Side-chain preferences of a minibinder against a bacterial phytase-like domain-containing protein

The starting design is a 64-residue, three-helix minibinder, modelled against the loops and strands of a bacterial phytase-like domain-containing protein.

Target sequence: MATPSQTPDKSNRAVIAFADGRRMRGYIFDFSAIKDSFRLSPEEDPLQKKGAEVKMKDLKAVFFVRDFNGNRGYQESQAVEGQRHGRRLEVTFRDGEKLVGTSEAYNPQKLGFFLFPADGKSNNSRIFIVNKSVQKVKFL

Starting design: MSPDDREYARDILRAAPDYSNGELREYIELLRKRIAASEPGSEDNIFFRYLYRNLRRILRRRLQ

Predicted complex (target, then binder):
Amino acid sequence: MATPSQTPDKSNRAVIAFADGRRMRGYIFDFSAIKDSFRLSPEEDPLQKKGAEVKMKDLKAVFFVRDFNGNRGYQESQAVEGQRHGRRLEVTFRDGEKLVGTSEAYNPQKLGFFLFPADGKSNNSRIFIVNKSVQKVKFL
Amino acid sequence: MSPDDREYARDILRAAPDYSNGELREYIELLRKRIAASEPGSEDNIFFRYLYRNLRRILRRRLQ
Repeated sequence: MATPSQTPDKSNRAVIAFADGRRMRGYIFDFSAIKDSFRLSPEEDPLQKKGAEVKMKDLKAVFFVRDFNGNRGYQESQAVEGQRHGRRLEVTFRDGEKLVGTSEAYNPQKLGFFLFPADGKSNNSRIFIVNKSVQKVKFL
Repeated sequence: MSPDDREYARDILRAAPDYSNGELREYIELLRKRIAASEPGSEDNIFFRYLYRNLRRILRRRLQ
């Protein structure tokens, strides 16, 4: 019997990367790849009823994180550890940032897709990538 | 509570099986403080109390 806390790809903590370079942190409970927006509660005030509306069209990516402060000093492996479902991808954003992970649902005709980091110890449990901000996808 | 707020609260609760016990306790304590700081009967008060009751119920069920 698994406890609910053992499902690492379900984090509600997020770092929002906007296409214009801004970043915000907070909690998202209503994220959906098919909706136009979601509510963002600030890091210091989770579960806020009147969270800010964030439009999907304005985003580069949403990084769902296990801990807002848990990535200090850790260097992520590019090697895939254990079994991950889907195709291995290297995503290069238009700003030059690169991410490596797996995805079962990559479709460049959709708004975006989820990428699951290759490193099982990554602080990012999953990353929603907005296709408009992607320069290239390389299958590995 | 408005329909949008009710749906948002439902999304929070729907994700609750994935919260750790520590996270649940943290959220419950936060909600207790917000209930105390809000005007009784206000939309915020109703929203926070709804989440508070349901998250406590979820945690209690886990500890059985």

On the first helix, Tyr8 lies against target Phe29, Asp30 and Arg39, and Ile12 against target Phe29 and Leu47. The following loop brings Tyr19 to target Phe29, while the second helix covers target Pro46 and Leu47. Binder Asp5, Asp44 and Phe47 gather around target Lys49.

All structures, and all verdicts on binding, are computed rather than measured. Each step makes one or more swaps in the binder and is compared with the template, the best design up to that point.

With Glu23Asp, in the loop after the first helix, predicted affinity increases. The shorter acid keeps the salt bridge to target Arg13. Binder Tyr19 now meets target Asn12, and binder Tyr27 gains a hydrogen bond to that residue and contact with target Phe29. A shorter link may draw these surfaces together. The swap enters the template.

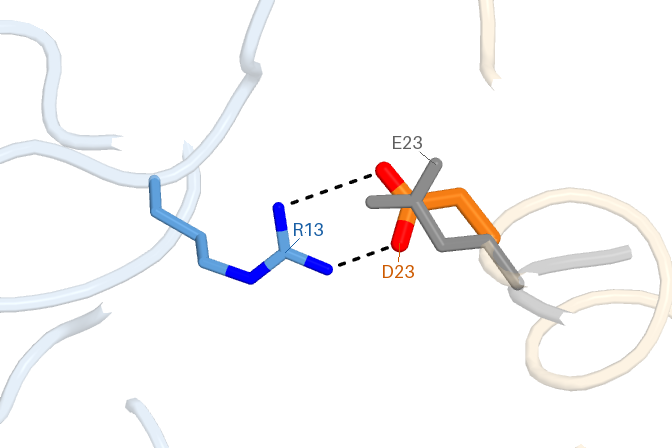
Glu23Asp beside target Arg13, with the old side chain in gray, the new one in orange and the target in blue. Dashes in these pictures mark polar contacts in a single prediction; the description keeps to bonds found in a majority of the models.

Glu26Ala+Arg34Gly, on the second helix, also increases predicted affinity. Glu26 had only grazed the target, whereas removing Arg34 costs a salt bridge to target Asp45 and hydrogen bonds to the neighboring backbone. The binder resettles, giving up some first-helix packing, but Asp4 pairs with target Arg39, Tyr19 hydrogen-bonds to the backbone of target Phe29, and Phe48 reaches target Leu47. The new seating may outweigh the losses, although neither swap can be credited alone. Both are carried forward.

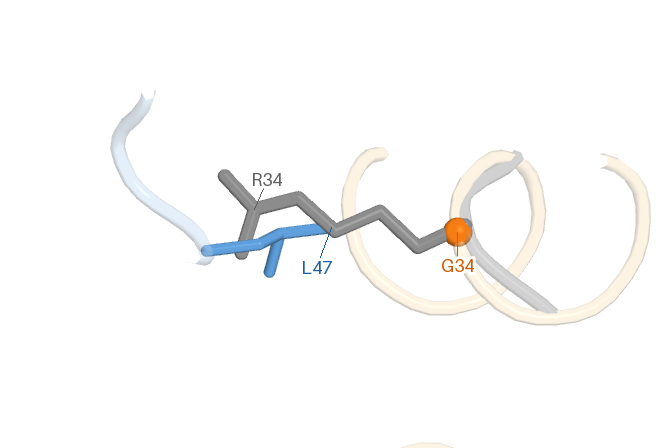
Arg34Gly near target Leu47, with the old binder superimposed on the new pose.

Tyr27Phe+Phe47Asp brings a large decrease in predicted affinity. Phe27 still rests on target Phe29, while Asp47, on the third helix, replaces packing against target Lys49 with a salt bridge. Binder Asp4 loses its bridge to target Arg39. An exposed charge pair may be a poor substitute for a ring along the lysine's hydrocarbon stem, but the missing tyrosine hydroxyl could also matter.

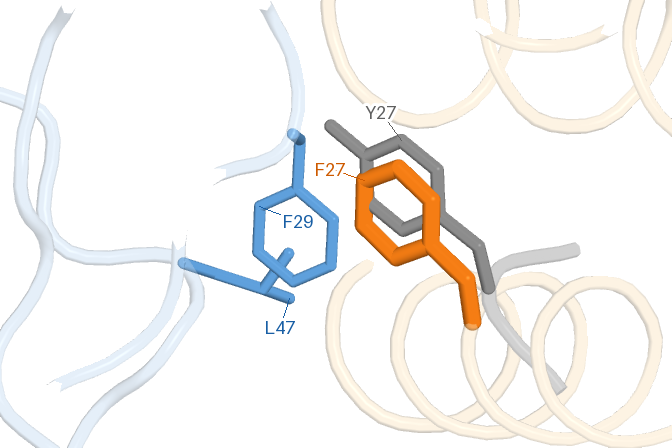
Tyr27Phe with target Phe29 and Leu47.

After Ile12Val, predicted affinity decreases. Valine keeps the contact with target Phe29 and adds target Asp30, yet the bridge from binder Asp4 to target Arg39 disappears. Losing one carbon may subtly change how the first helix sits.

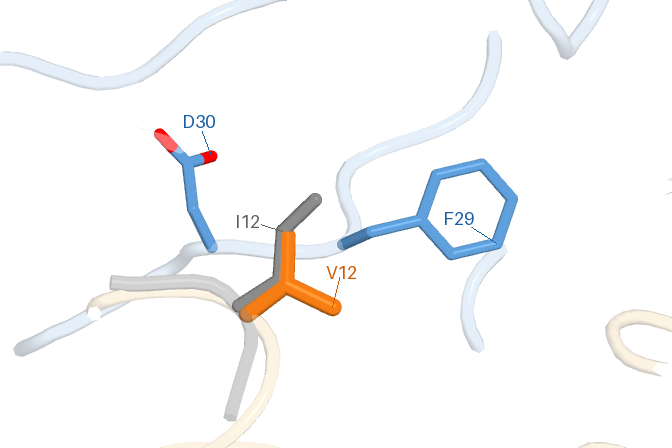
Ile12Val against target Phe29 and Asp30.

At the same position, Ile12Phe decreases predicted affinity sharply. Isoleucine had fitted against target Phe29, but this variant cannot be placed reliably. Taken with valine, the result suggests a space with a narrow tolerance for size and shape.

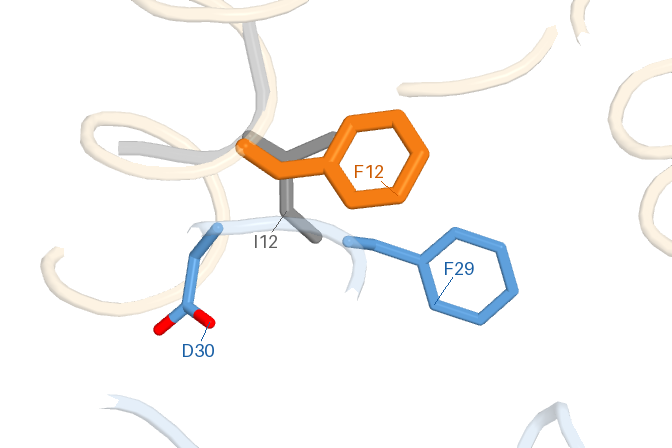
Ile12Phe near target Phe29 and Asp30, with the variant overlaid on the template's pose.

Asp18Asn+Phe48Ile leaves predicted affinity about the same. Loop residue 18 loses only a marginal contact with target Lys10, and Ile48 meets target Leu47 as the ring did, so an aliphatic side chain seems adequate there. The template stays as it is.

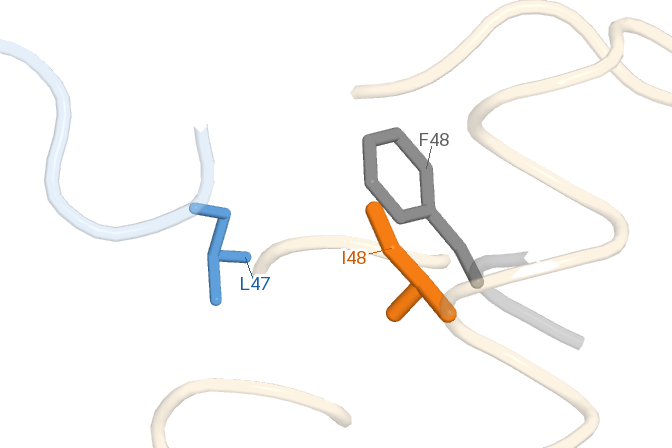
Phe48Ile beside target Leu47.

The next step, Tyr8Gln, decreases predicted affinity. The ring's packing against target Asp30 and Arg39 gives way to a hydrogen bond to the backbone of target Lys50. Binder Ser20 gains a backbone hydrogen bond with target Lys10, but Asp4 loses its bridge to target Arg39. The new polar contacts apparently cannot replace a broad aromatic face.

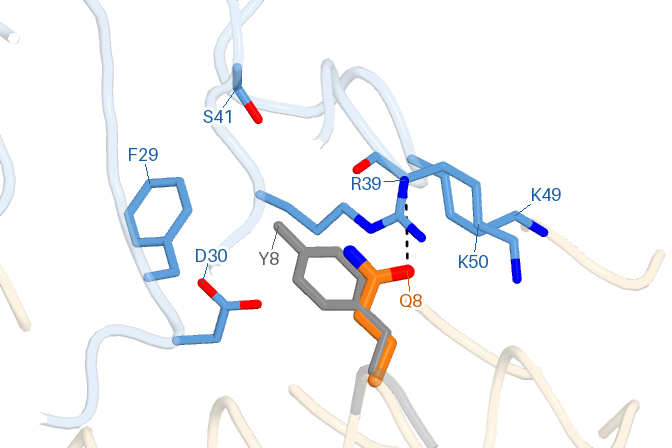
Tyr8Gln among target Phe29, Asp30, Arg39, Ser41, Lys49 and Lys50.

With Asp18Gln, predicted affinity is essentially unchanged. Both side chains merely brush target Lys10, which may be why removing the charge matters so little. The swap is not retained.

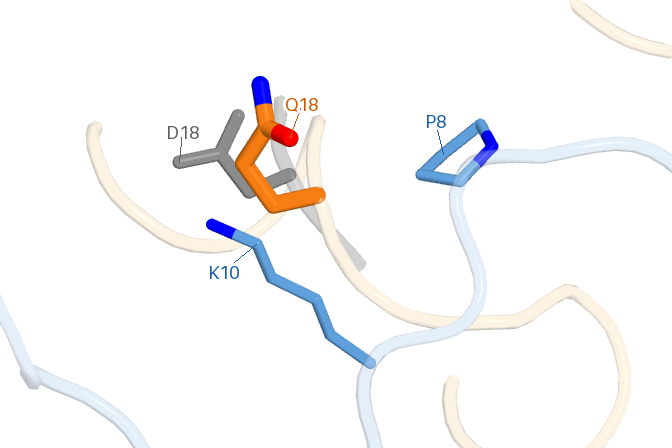
Asp18Gln near target Pro8 and Lys10.

Tyr19Asp+Gly22Leu gives an increase in predicted affinity. Residue 19 leaves target Asn12 and Phe29 to form a salt bridge with target Lys10, and Leu22 covers target Phe29, where glycine offered no side chain. As the binder shifts, Ser20 meets target Phe114 and hydrogen-bonds through its backbone to target Arg126, and Asn21 reaches target Phe31. Leu30 and Leu31 part from target Pro46 and Leu47, respectively. The swaps plausibly cooperate, one matching a charge while the other takes over the hydrophobic contact. Both join the template.

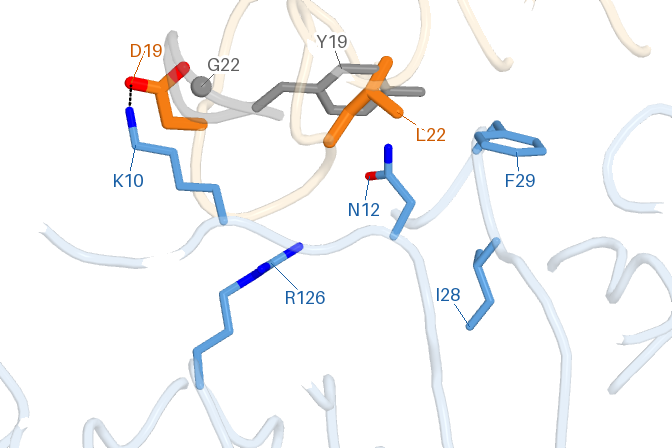
Tyr19Asp+Gly22Leu with target Lys10, Asn12, Ile28, Phe29 and Arg126, the old binder superimposed on the new pose.

Under Tyr8Asn+Ile12Trp, predicted affinity decreases steeply. The original pair covered target Phe29, Asp30 and Arg39, and no dependable arrangement emerges without them. The result echoes both the polar swap at position 8 and the bulky one at position 12, so either or both could be responsible.

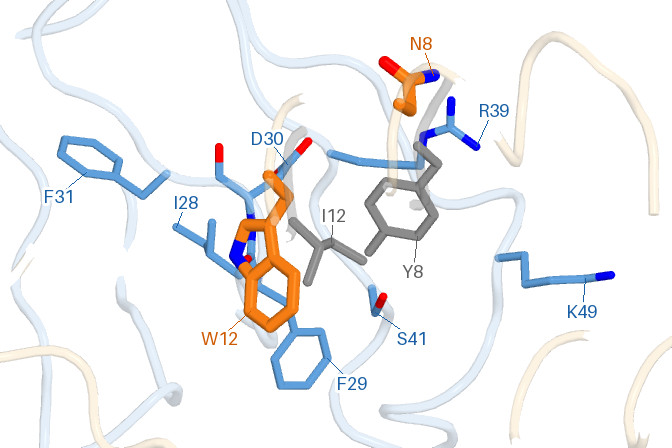
Tyr8Asn+Ile12Trp overlaid on the template's pose, around target Phe29, Asp30 and Arg39.

Asp4Tyr+Tyr27Val likewise causes a large decrease in predicted affinity. In the template, Asp4 bridges to target Arg39 and Lys50, and binder Tyr27 leans on target Phe29. The variant's placement is uncertain, so the lost charge and lost ring are only possible explanations.

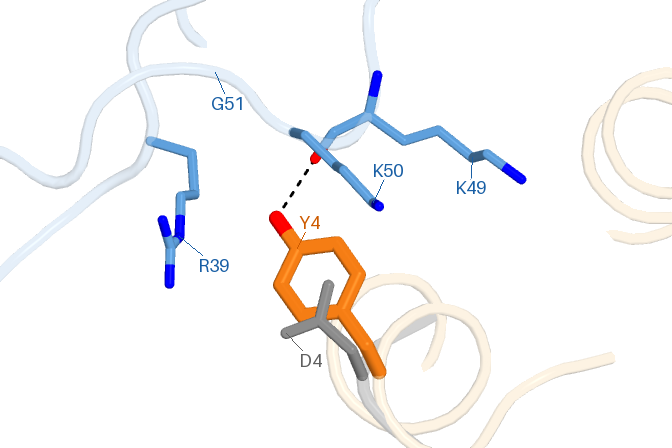
Asp4Tyr near target Arg39, Lys49, Lys50 and Gly51.

For Leu30Tyr+Asp44Phe, predicted affinity again decreases greatly. Leu30 had nestled against target Phe29 and Leu47, and Asp44 had paired with target Lys49. The modelled complex is too doubtful to separate crowding at position 30 from loss of the acid at position 44.

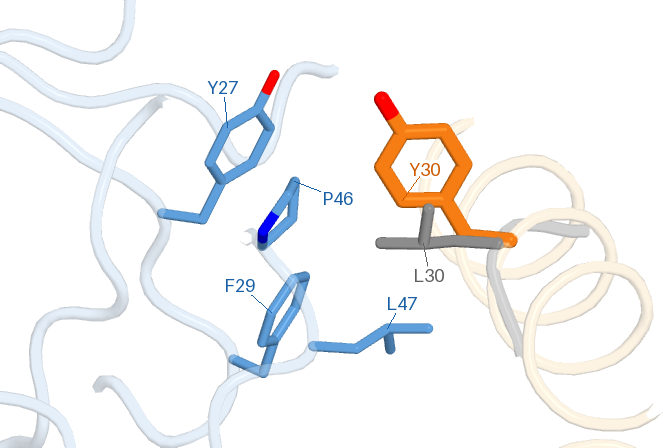
Leu30Tyr overlaid on the template's pose, with the target's Tyr27, Phe29, Pro46 and Leu47.

Tyr8Arg+Tyr27Met strongly decreases predicted affinity. Arg8 stays against target Arg39 and adds a salt bridge to target Asp30 and a hydrogen bond to the backbone of target Lys49, while Met27 still touches target Phe29. However, Asp4 loses its bridge to target Arg39, and Ile12 its contact with target Asp30. Like charges side by side, or the loss of either ring, may outweigh the new bonds.

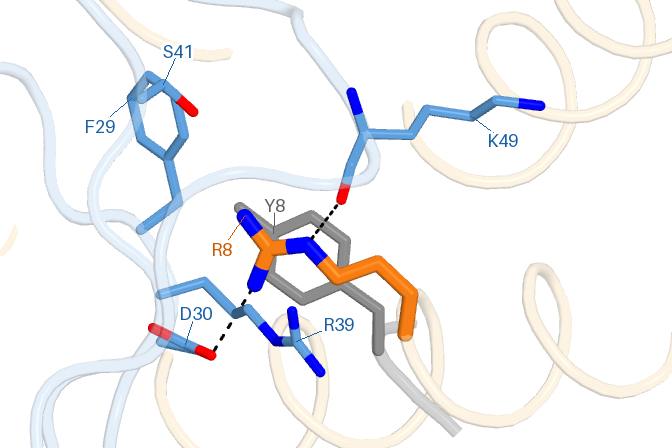
Tyr8Arg among target Phe29, Asp30, Arg39, Ser41 and Lys49.

Phe47Gln alone produces a large decrease in predicted affinity. Without the ring that lay along target Lys49, the binder finds no well-defined position. This agrees with the earlier step containing Phe47Asp and suggests that the site needs nonpolar surface.

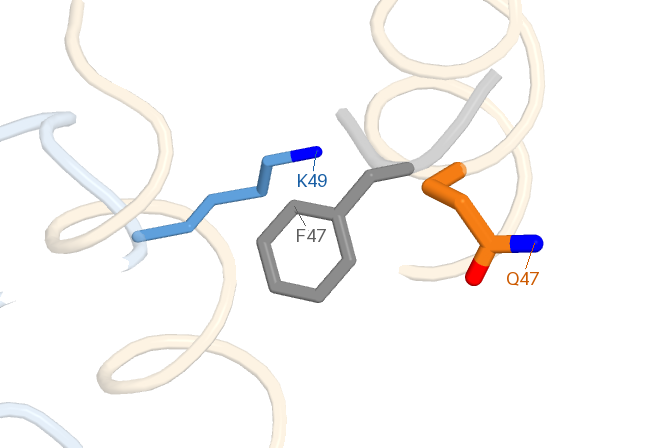
Phe47Gln beside target Lys49, overlaid on the template's pose.

With Asp23Gly+Phe48Tyr, predicted affinity decreases. Asp23 had rested on target Lys10 and Ser11, its backbone hydrogen-bonded to target Asn12, and glycine keeps none of this. Binder Ser20 and Asn21 also lose their contacts, although Leu30 and Leu31 return to target Pro46 and Leu47. Tyr48 still meets target Leu47, so a loosened loop is a plausible cause, though the step does not isolate it.

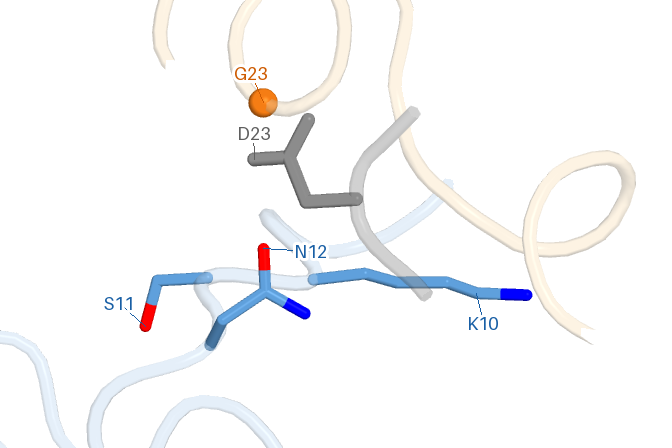
Asp23Gly with target Lys10, Ser11 and Asn12.

Tyr27Ile+Phe48Tyr decreases predicted affinity by a wide margin. The two positions keep their partners, target Phe29 and Leu47, but Asp4 loses its bridge to target Lys50, and Ser20 leaves target Phe114 and Arg126. Because the previous step shares Phe48Tyr, the deeper loss suggests that Tyr27Ile costs more than Asp23Gly.

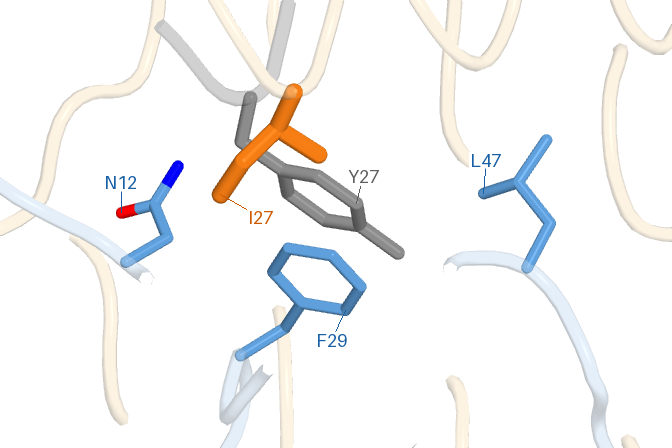
Tyr27Ile with target Asn12, Phe29 and Leu47.

The best design of the series carries Tyr19Asp+Gly22Leu+Glu23Asp+Glu26Ala+Arg34Gly. Its predicted affinity is far above that of the start, and its interface is modelled with confidence.

Final design: MSPDDREYARDILRAAPDDSNLDLRAYIELLRKGIAASEPGSEDNIFFRYLYRNLRRILRRRLQ

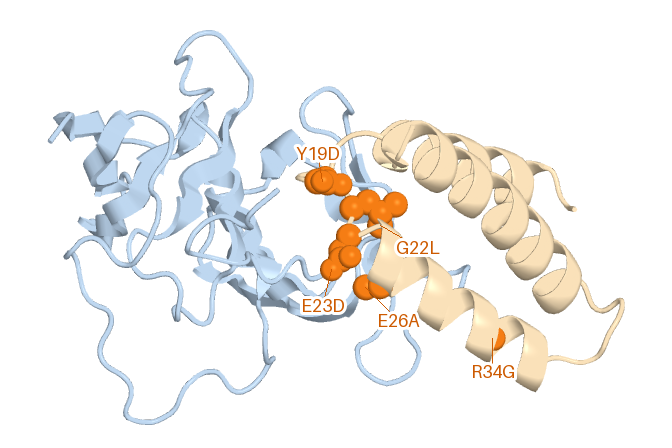
The final complex, with the target in pale blue, the binder in pale orange and side chains that differ from the start as orange spheres.

The predictions favor a binder that covers target Phe29 and Leu47 with hydrophobic side chains and offers acids to the surrounding basic residues. The clearest preferences, from single swaps, are for Tyr8 against target Asp30 and Arg39, Ile12 against target Phe29, and Phe47 along target Lys49. Binder Tyr27 also appears important, although it is replaced only in paired swaps, and Leu22 and Leu30 complete the patch. Around it, Asp4 pairs with target Arg39 and Lys50, Asp5 and Asp44 with target Lys49, and Asp19 with target Lys10. Aspartate is favored over glutamate at binder position 23, position 18 tolerates neutral amides, and position 48 seems to accept isoleucine. The changes to avoid, on these predictions, are shrinking or enlarging Ile12 and trading the rings at positions 8 and 47 for polar or charged side chains, even when a new hydrogen bond or salt bridge forms.